Student: What is the target?

Tutor: It is a DUF4326 domain-containing protein from Sphingomonadaceae, possibly just one domain of it. The binder is a nanobody.

Student: Here is the target sequence: MITGNRRASGPPETFGNRPRRLQRTRRRNAFTPAGAIYVGRPTLWSNPFAGRPHIGHARSVILYRAWLADDLTPRILAAAGFGMDEIRTLARWRRRLLKALPRIAGKNLQCWCPTTSSWCHADVLLALANGATAE

And here is the starting nanobody: QVQLQESGGGLVQAGGSLRLSCAASGSISSKSIMGWYRQAPGKQREFVAISSSGGTVYAGSVKGRFTISRDNAKNTVYLQMNSLEPEDTAVYYCNVLTIRGIYWGQGTQVTVSA

Computed backbone of the complex, before any changes:
């Protein structure tokens, strides 16, 4: 029924509380704005699939989402180059990340990706922590 | 593809209870993250609760009053809402996180009158 409406689907402007993605830059000391949370390495929130051999950036974000959804089997992870110790670490990490999700609810999330990038793991976190309108 | 359908919303007096249901159609893993979110008029959509293979997580404002549960045989997640307050008035949405993305229901209205 809802038409996915205008304000929700368009650029949010006057509803300025909406948590959004921010870009971290090395200009001005990689500053993290007050109230924002940096979600890149080496934080709990980082993407373990980013920067790995033979995994492009977009695929790393898809794997991040699948990992959080518990849809990556050990066989798939092994084929992507993860060893058994890493696979166990990923399972524990996922659990810790989800338990900590309330800590980032309502907050802007900062990563190194340009805010215009179509692929960023911070968008997965924003959706889970805040219920951003999915599409 | 996954489709979600919420039910169980309605009007209830403060102190009352409601149970929301969200049935998923299509193929989802019993380990997928399913959750409840809400949006009150003039406010941002906010996290309420999620159910995952690692357990449940609640927003602080509902902890102790709301309980998320899941029936994997029916691919359905529930939200039992007790001790309702007028501040709980919102449209409640369920979702599921999958490898293809996040799928949302259309929402169900919950109104808590004083």
């Amino acid at each position: 029924m809802i038409t996915g409406n205008r304000r929700a689907s368009g650029p949010p402007e006057t509803f300025g509380n909406r948590p959004r993605r921010l870009q971290r830059t090395r200009r001005r000391n990689a500053f993290t704005p007050a109230g924002a949370i940096y979600v890149g390495r080496p934080t709990l929130w980082s993407n373990p699939f980013a920067g790995r051999p033979h995994i492009g950036h977009a695929r790393s974000v898809i794997l991040y989402r699948a990992w959080l959804a518990d849809d990556l089997t050990p066989r798939i992870l092994a084929a992507a180059g993860f060893g058994m110790d890493e696979i166990r670490t990923l399972a524990r990490w996922r659990r810790r990340l989800l338990k900590a999700l309330p800590r980032i609810a309502g907050k802007n999330l900062q990563c190194w990706c340009p805010t215009t990038s179509s692929w960023c793991h911070a968008d997965v976190l924003l959706a889970l922590a805040n219920g951003a309108t999915a599409e | 593809q996954v489709q979600l359908q919420e039910s169980g919303g309605g009007l209830v007096q403060a102190g009352g209870s409601l149970r929301l249901s969200c049935a998923a159609s299509g193929s989802i893993s019993s380990k997928s993250i399913m959750g409840w979110y809400r949006q009150a008029p003039g406010k941002q959509r906010e996290f309420v609760a999620i159910s995952s293979s690692g357990g449940t997580v609640y927003a602080g404002s509902v902890k102790g009053r709301f309980t998320i549960s899941r029936d994997n045989a029916k691919n359905t997640v529930y939200l039992q809402m007790n001790s309702l307050e007028p501040e709980d008035t919102a449209v409640y949405y369920c979702n599921v996180l999958t490898i293809r993305g996040i799928y949302w229901g259309q929402g169900t209205q919950v109104t808590v009158s004083a």

Where do they meet?

Tutor: Mostly on the target's helices, where Leu68, Ala69, Leu98, Pro102 and Leu128 offer a nonpolar surface near the charged Arg65, Asp70 and Arg94. All three of the nanobody's CDR loops take part, along with some framework. Numbering runs sequentially along each chain and follows no antibody scheme. Every structure and outcome here is a model's prediction, untested by experiment.

Student: The first round makes the swap Ile102Glu in the nanobody's CDR3. What happens?

Tutor: Predicted affinity decreases sharply. Ile102 rests against the target's Ala127, and with glutamate the complex cannot be placed reliably. A charge is probably a poor partner for alanine's methyl group. The starting nanobody remains the best design so far.

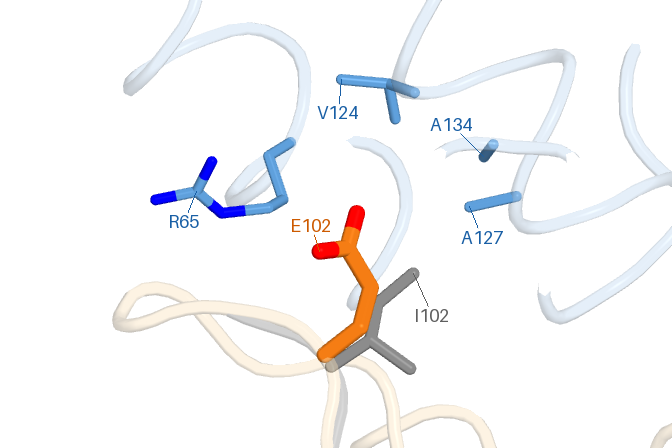
Ile102Glu, with the old side chain in gray, the new one in orange, and the target's Arg65, Val124, Ala127 and Ala134 in blue. These views use one predicted model apiece and draw its polar contacts as dashes; the text follows the consensus of the predictions, so the two can differ.

Student: What about Leu97Ile, also in CDR3?

Tutor: It brings a large decrease in predicted affinity, so leucine stays. Leu97 nestles among the target's Arg65, Leu68, Ala69 and Leu128, while the isoleucine version has no dependable binding geometry. The two residues are the same size, but isoleucine branches closer to the backbone, which suggests that this spot is particular about shape.

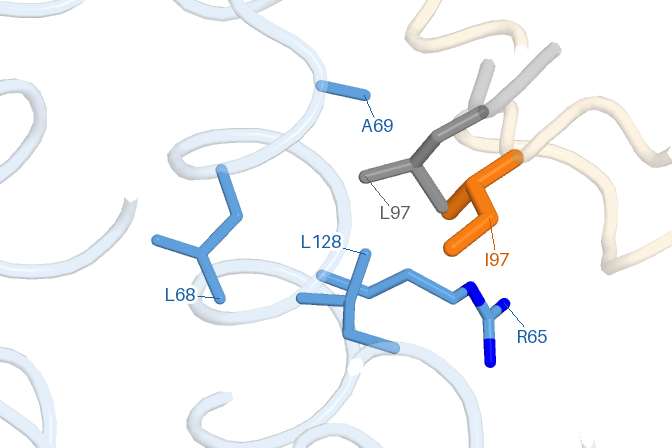
Leu97Ile beside the target's Arg65, Leu68, Ala69 and Leu128.

Student: And Gly54Thr, in CDR2?

Tutor: Predicted affinity increases. Glycine only grazes the target's Arg94, Arg95 and Lys99, whereas threonine settles against Arg95. Arginine has a hydrocarbon stem beneath its charged tip, and a small side chain plausibly gains by covering some of it. The Thr54 version becomes the best design so far, and the next swaps build on it.

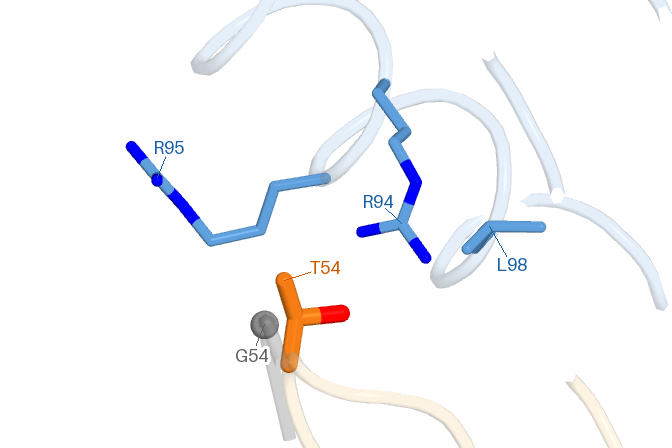
Gly54Thr with the target's Arg94, Arg95 and Leu98.

Student: How does its neighbor respond to Ser53Asp?

Tutor: With a steep decrease in predicted affinity. The nanobody's Ser53 hydrogen-bonds to the target's Asp70 and Arg94, and with aspartate no trustworthy arrangement emerges. Aspartate might suit the arginine, but it cannot donate a hydrogen bond as a hydroxyl does, and it would probably repel Asp70. Serine is kept.

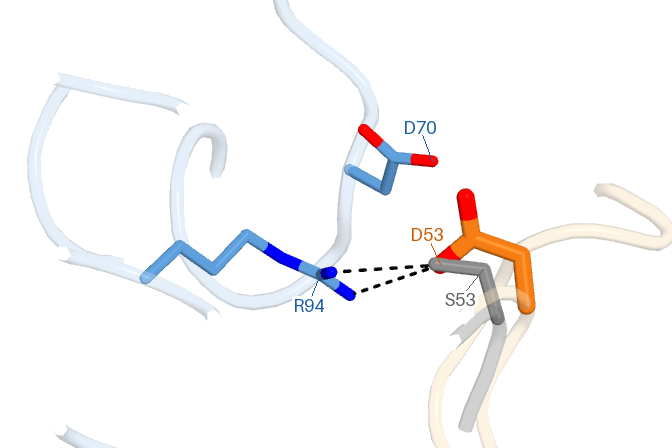
Ser53Asp next to the target's Asp70 and Arg94.

Student: What does Ile33Thr do in CDR1?

Tutor: Predicted affinity decreases, and the swap is dropped. Isoleucine lies against the target's Leu68, Ala69, Leu98 and Leu128. Threonine gives up that packing and makes a hydrogen bond to the backbone of Leu68. The bond apparently does not repay the lost cover of a greasy patch.

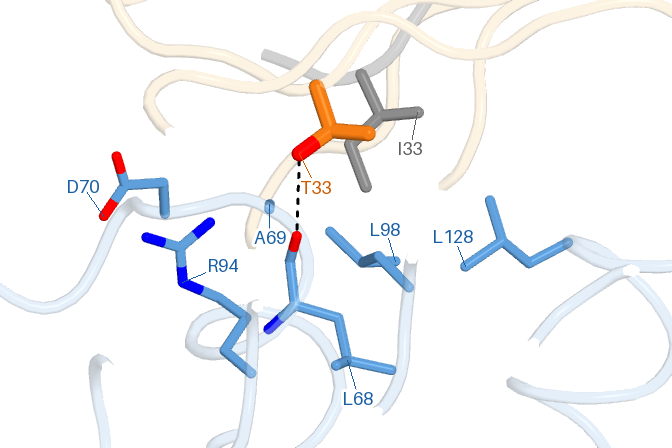
Ile33Thr among the target's Leu68, Ala69, Asp70, Arg94, Leu98 and Leu128.

Student: Back in CDR3, what comes of Thr98Tyr?

Tutor: Predicted affinity is essentially unchanged. Both side chains merely brush the target's Arg65, Ala69 and Asp71, so the ring seems to find little to hold. Elsewhere, the nanobody's Arg45 comes near the like-charged target Arg18, with no evident net cost. Thr98 stays.

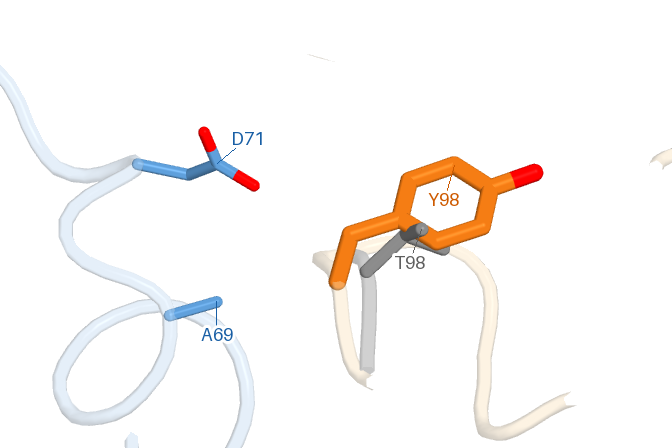
Thr98Tyr near the target's Ala69 and Asp71.

Student: And an aromatic ring in CDR2, with Val57Phe?

Tutor: Here predicted affinity decreases greatly. Valine sits against the target's Pro102, but phenylalanine leaves the docking uncertain. Rings often pair well with proline, so my inference is that this one lacks the room. Valine remains.

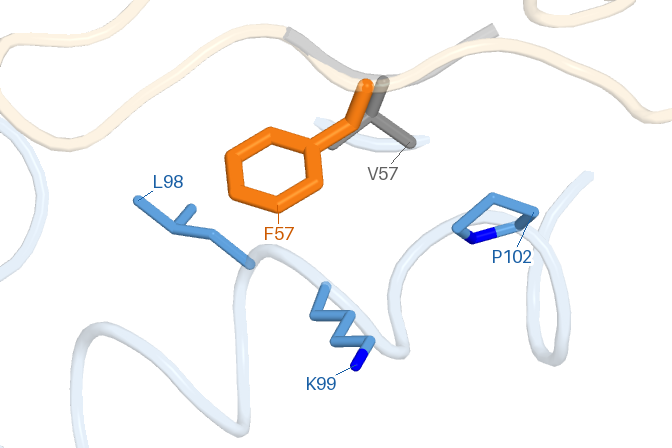
Val57Phe alongside the target's Leu98, Lys99 and Pro102.

Student: What happens with Ser53Leu?

Tutor: There is a large decrease in predicted affinity, and no credible bound structure to inspect. Leucine's side chain cannot make serine's hydrogen bonds to the target's Asp70 and Arg94, and it would put nonpolar bulk between charged groups. Taken with the aspartate result, this suggests a need for something small and polar but uncharged. Serine stays again.

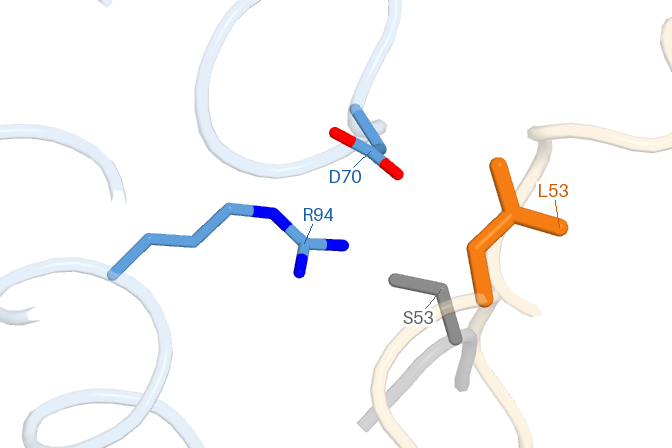
Ser53Leu with the target's Asp70 and Arg94.

Student: This round is Ile99Gly, in CDR3. How does it fare?

Tutor: Predicted affinity increases greatly. Ile99 touches the target's Ala66, and its backbone hydrogen-bonds to Arg65 and Asp71. Glycine retains only the bond to Arg65, but the nanobody's neighboring Arg100 now binds Arg65 through its own backbone. Glycine allows backbone angles that other residues resist, so the loop may settle more comfortably around that arginine. The best design so far now carries Gly54Thr/Ile99Gly.

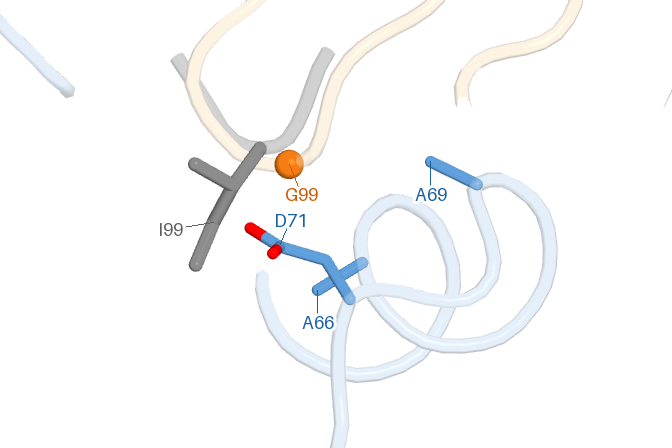
Ile99Gly by the target's Ala66, Ala69 and Asp71.

Student: From there, what does Gly99Tyr give?

Tutor: A decrease in predicted affinity. Tyrosine keeps the backbone bond to the target's Arg65, restores the one to Asp71, and leans on Ala66 and Asp71. Those added contacts do not explain the decline; the loss of glycine's freedom might. Gly99 is retained.

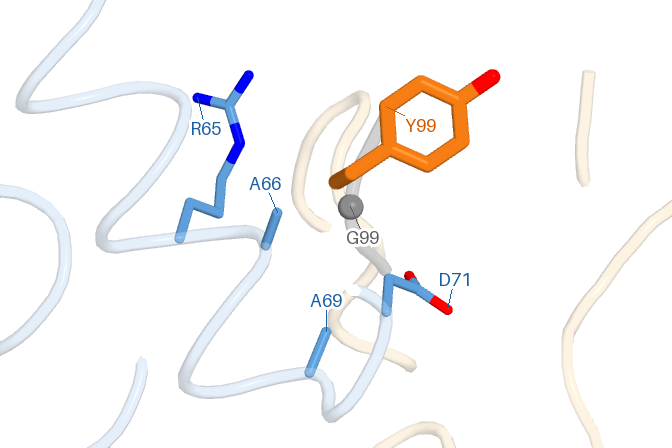
Gly99Tyr with the target's Arg65, Ala66, Ala69 and Asp71.

Student: What about Ser32Ala, in CDR1?

Tutor: Predicted affinity holds about steady. Serine and alanine each make only glancing contact with the target's Ala69, so the hydroxyl appears to contribute little to the interface. The swap is not carried forward.

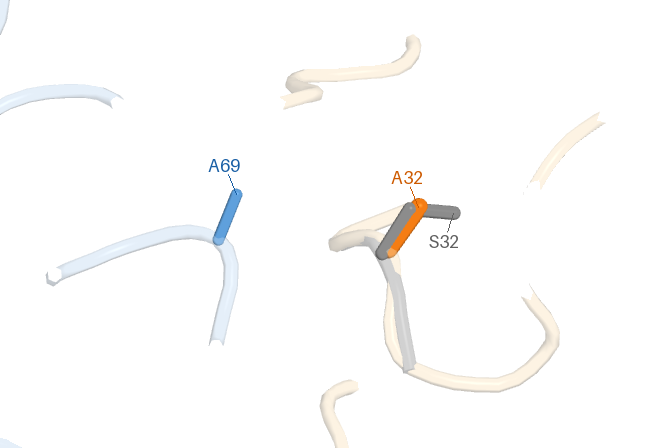
Ser32Ala near the target's Ala69.

Student: And Val57Asn?

Tutor: Predicted affinity decreases. Asparagine still touches the target's Pro102 and adds hydrogen bonds to the backbone of its Leu98 and Lys99. In the framework, the nanobody's Arg45 gains contact with target Asn130, while its Gln44 loses both a hydrogen bond and packing with target Asn17. That loss, or the cost of stripping water from an amide, could outweigh the new bonds. Valine, compact and nonpolar, stays.

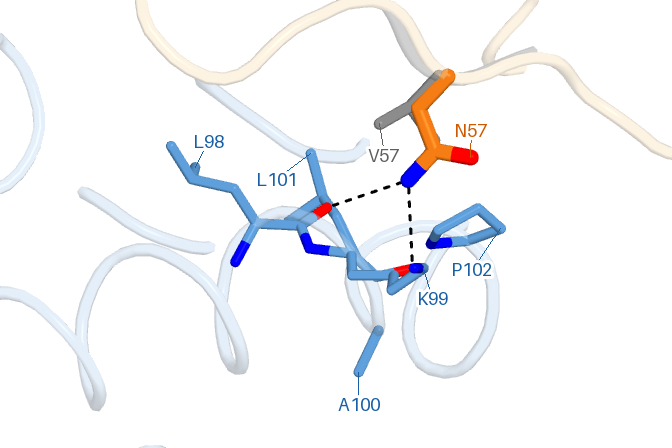
Val57Asn beside the target's Leu98, Lys99, Ala100, Leu101 and Pro102.

Student: What is the result of Gly99Phe?

Tutor: It decreases predicted affinity, so glycine remains. Like tyrosine, phenylalanine adds a backbone bond to the target's Asp71 to the one with Arg65, and rests on Ala66 and Asp71. The nanobody's Ser53 also loses its packing against target Asp70. Isoleucine, tyrosine and phenylalanine all reach Ala66 and all trail glycine, which suggests that the loop's shape matters more than that contact.

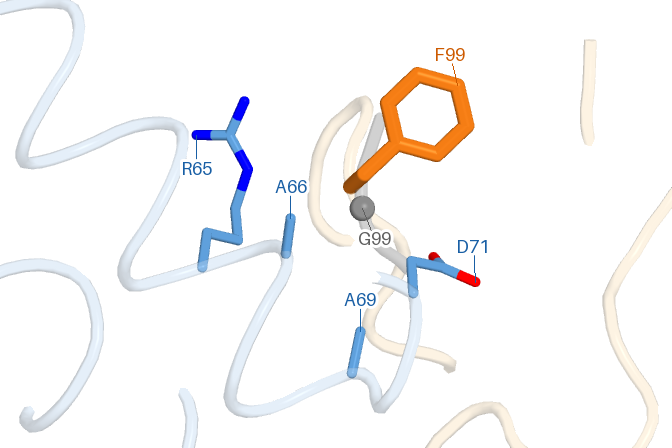
Gly99Phe with the target's Arg65, Ala66, Ala69 and Asp71.

Student: How does Thr54Ile turn out?

Tutor: Predicted affinity stays about level. Isoleucine extends threonine's contact with the target's Arg95 to Leu98 and Lys99, and the nanobody's Gln44 picks up target Pro19. The contacts do not say why this brings no gain, though reaching Arg95 may supply most of what this position can offer. Thr54 is kept.

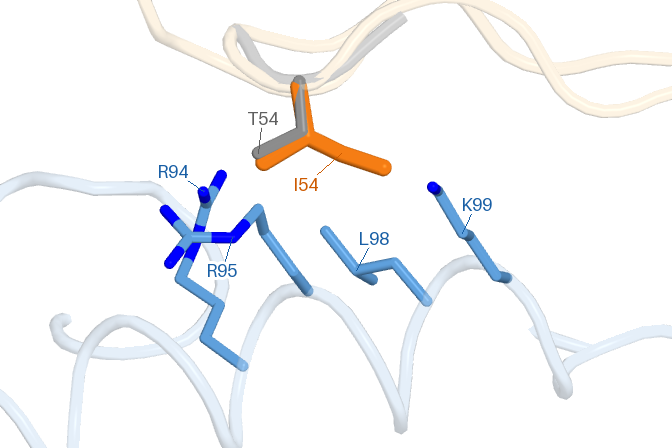
Thr54Ile among the target's Arg94, Arg95, Leu98 and Lys99.

Student: And Ser53Thr?

Tutor: There is no appreciable change in predicted affinity. Threonine preserves the hydrogen bonds to the target's Asp70 and Arg94 and the packing against Asp70, although the nanobody's Ile102 slips away from target Ala127. Since aspartate and leucine both fare much worse, the small hydroxyl side chain looks like the feature that counts. Serine stays.

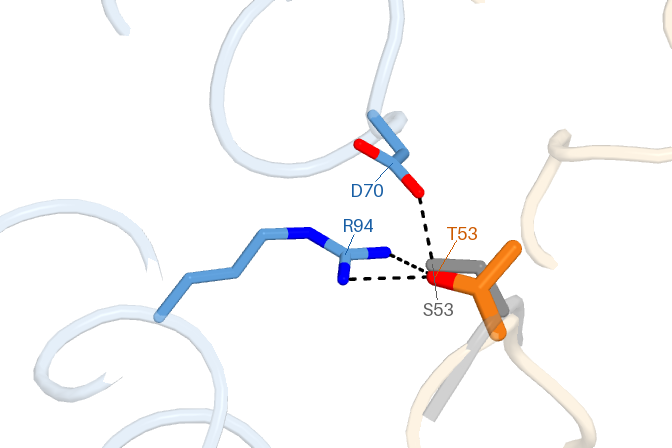
Ser53Thr next to the target's Asp70 and Arg94.

Student: Which design is best overall?

Tutor: The one carrying Gly54Thr/Ile99Gly, with a large increase in predicted affinity over the start and a confidently modelled interface. Its sequence is: QVQLQESGGGLVQAGGSLRLSCAASGSISSKSIMGWYRQAPGKQREFVAISSSTGTVYAGSVKGRFTISRDNAKNTVYLQMNSLEPEDTAVYYCNVLTGRGIYWGQGTQVTVSA

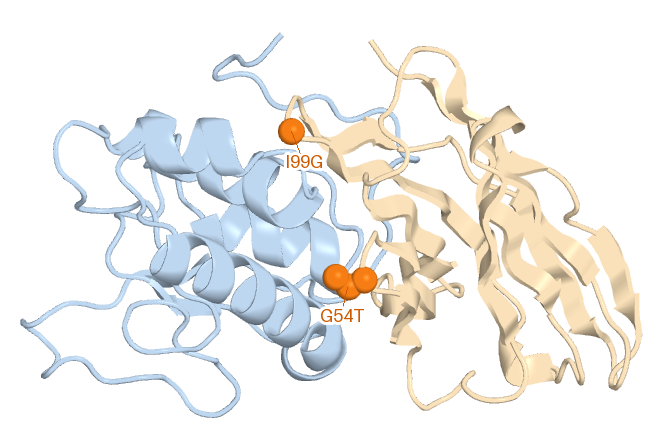
The whole final complex, with the target in pale blue, the nanobody in pale orange, and the changed positions 54 and 99 as orange spheres.

Student: So what does this target want from a binder?

Tutor: The predictions favor well-fitted nonpolar side chains on its helices: the nanobody's Leu97 and Ile33 over the patch around target Leu68 and Leu128, Val57 against Pro102, and Ile102 against Ala127. They favor serine or threonine at binder position 53, bridging the target's Asp70 and Arg94, and threonine or isoleucine at 54, against Arg95. At 99 they favor glycine, with the CDR3 backbone holding target Arg65.

The framework residues Tyr37, Gln44 and Arg45 add hydrogen bonds to the target's backbone, though no swap probes them, and binder positions 32 and 98 seem indifferent to the swaps tried. The predictions argue against acidic residues at 53 and 102, polar ones at 33 and 57, extra bulk at 53, 57 and 99, and even a shifted branch at 97. An added contact or hydrogen bond does not by itself mean higher predicted affinity here.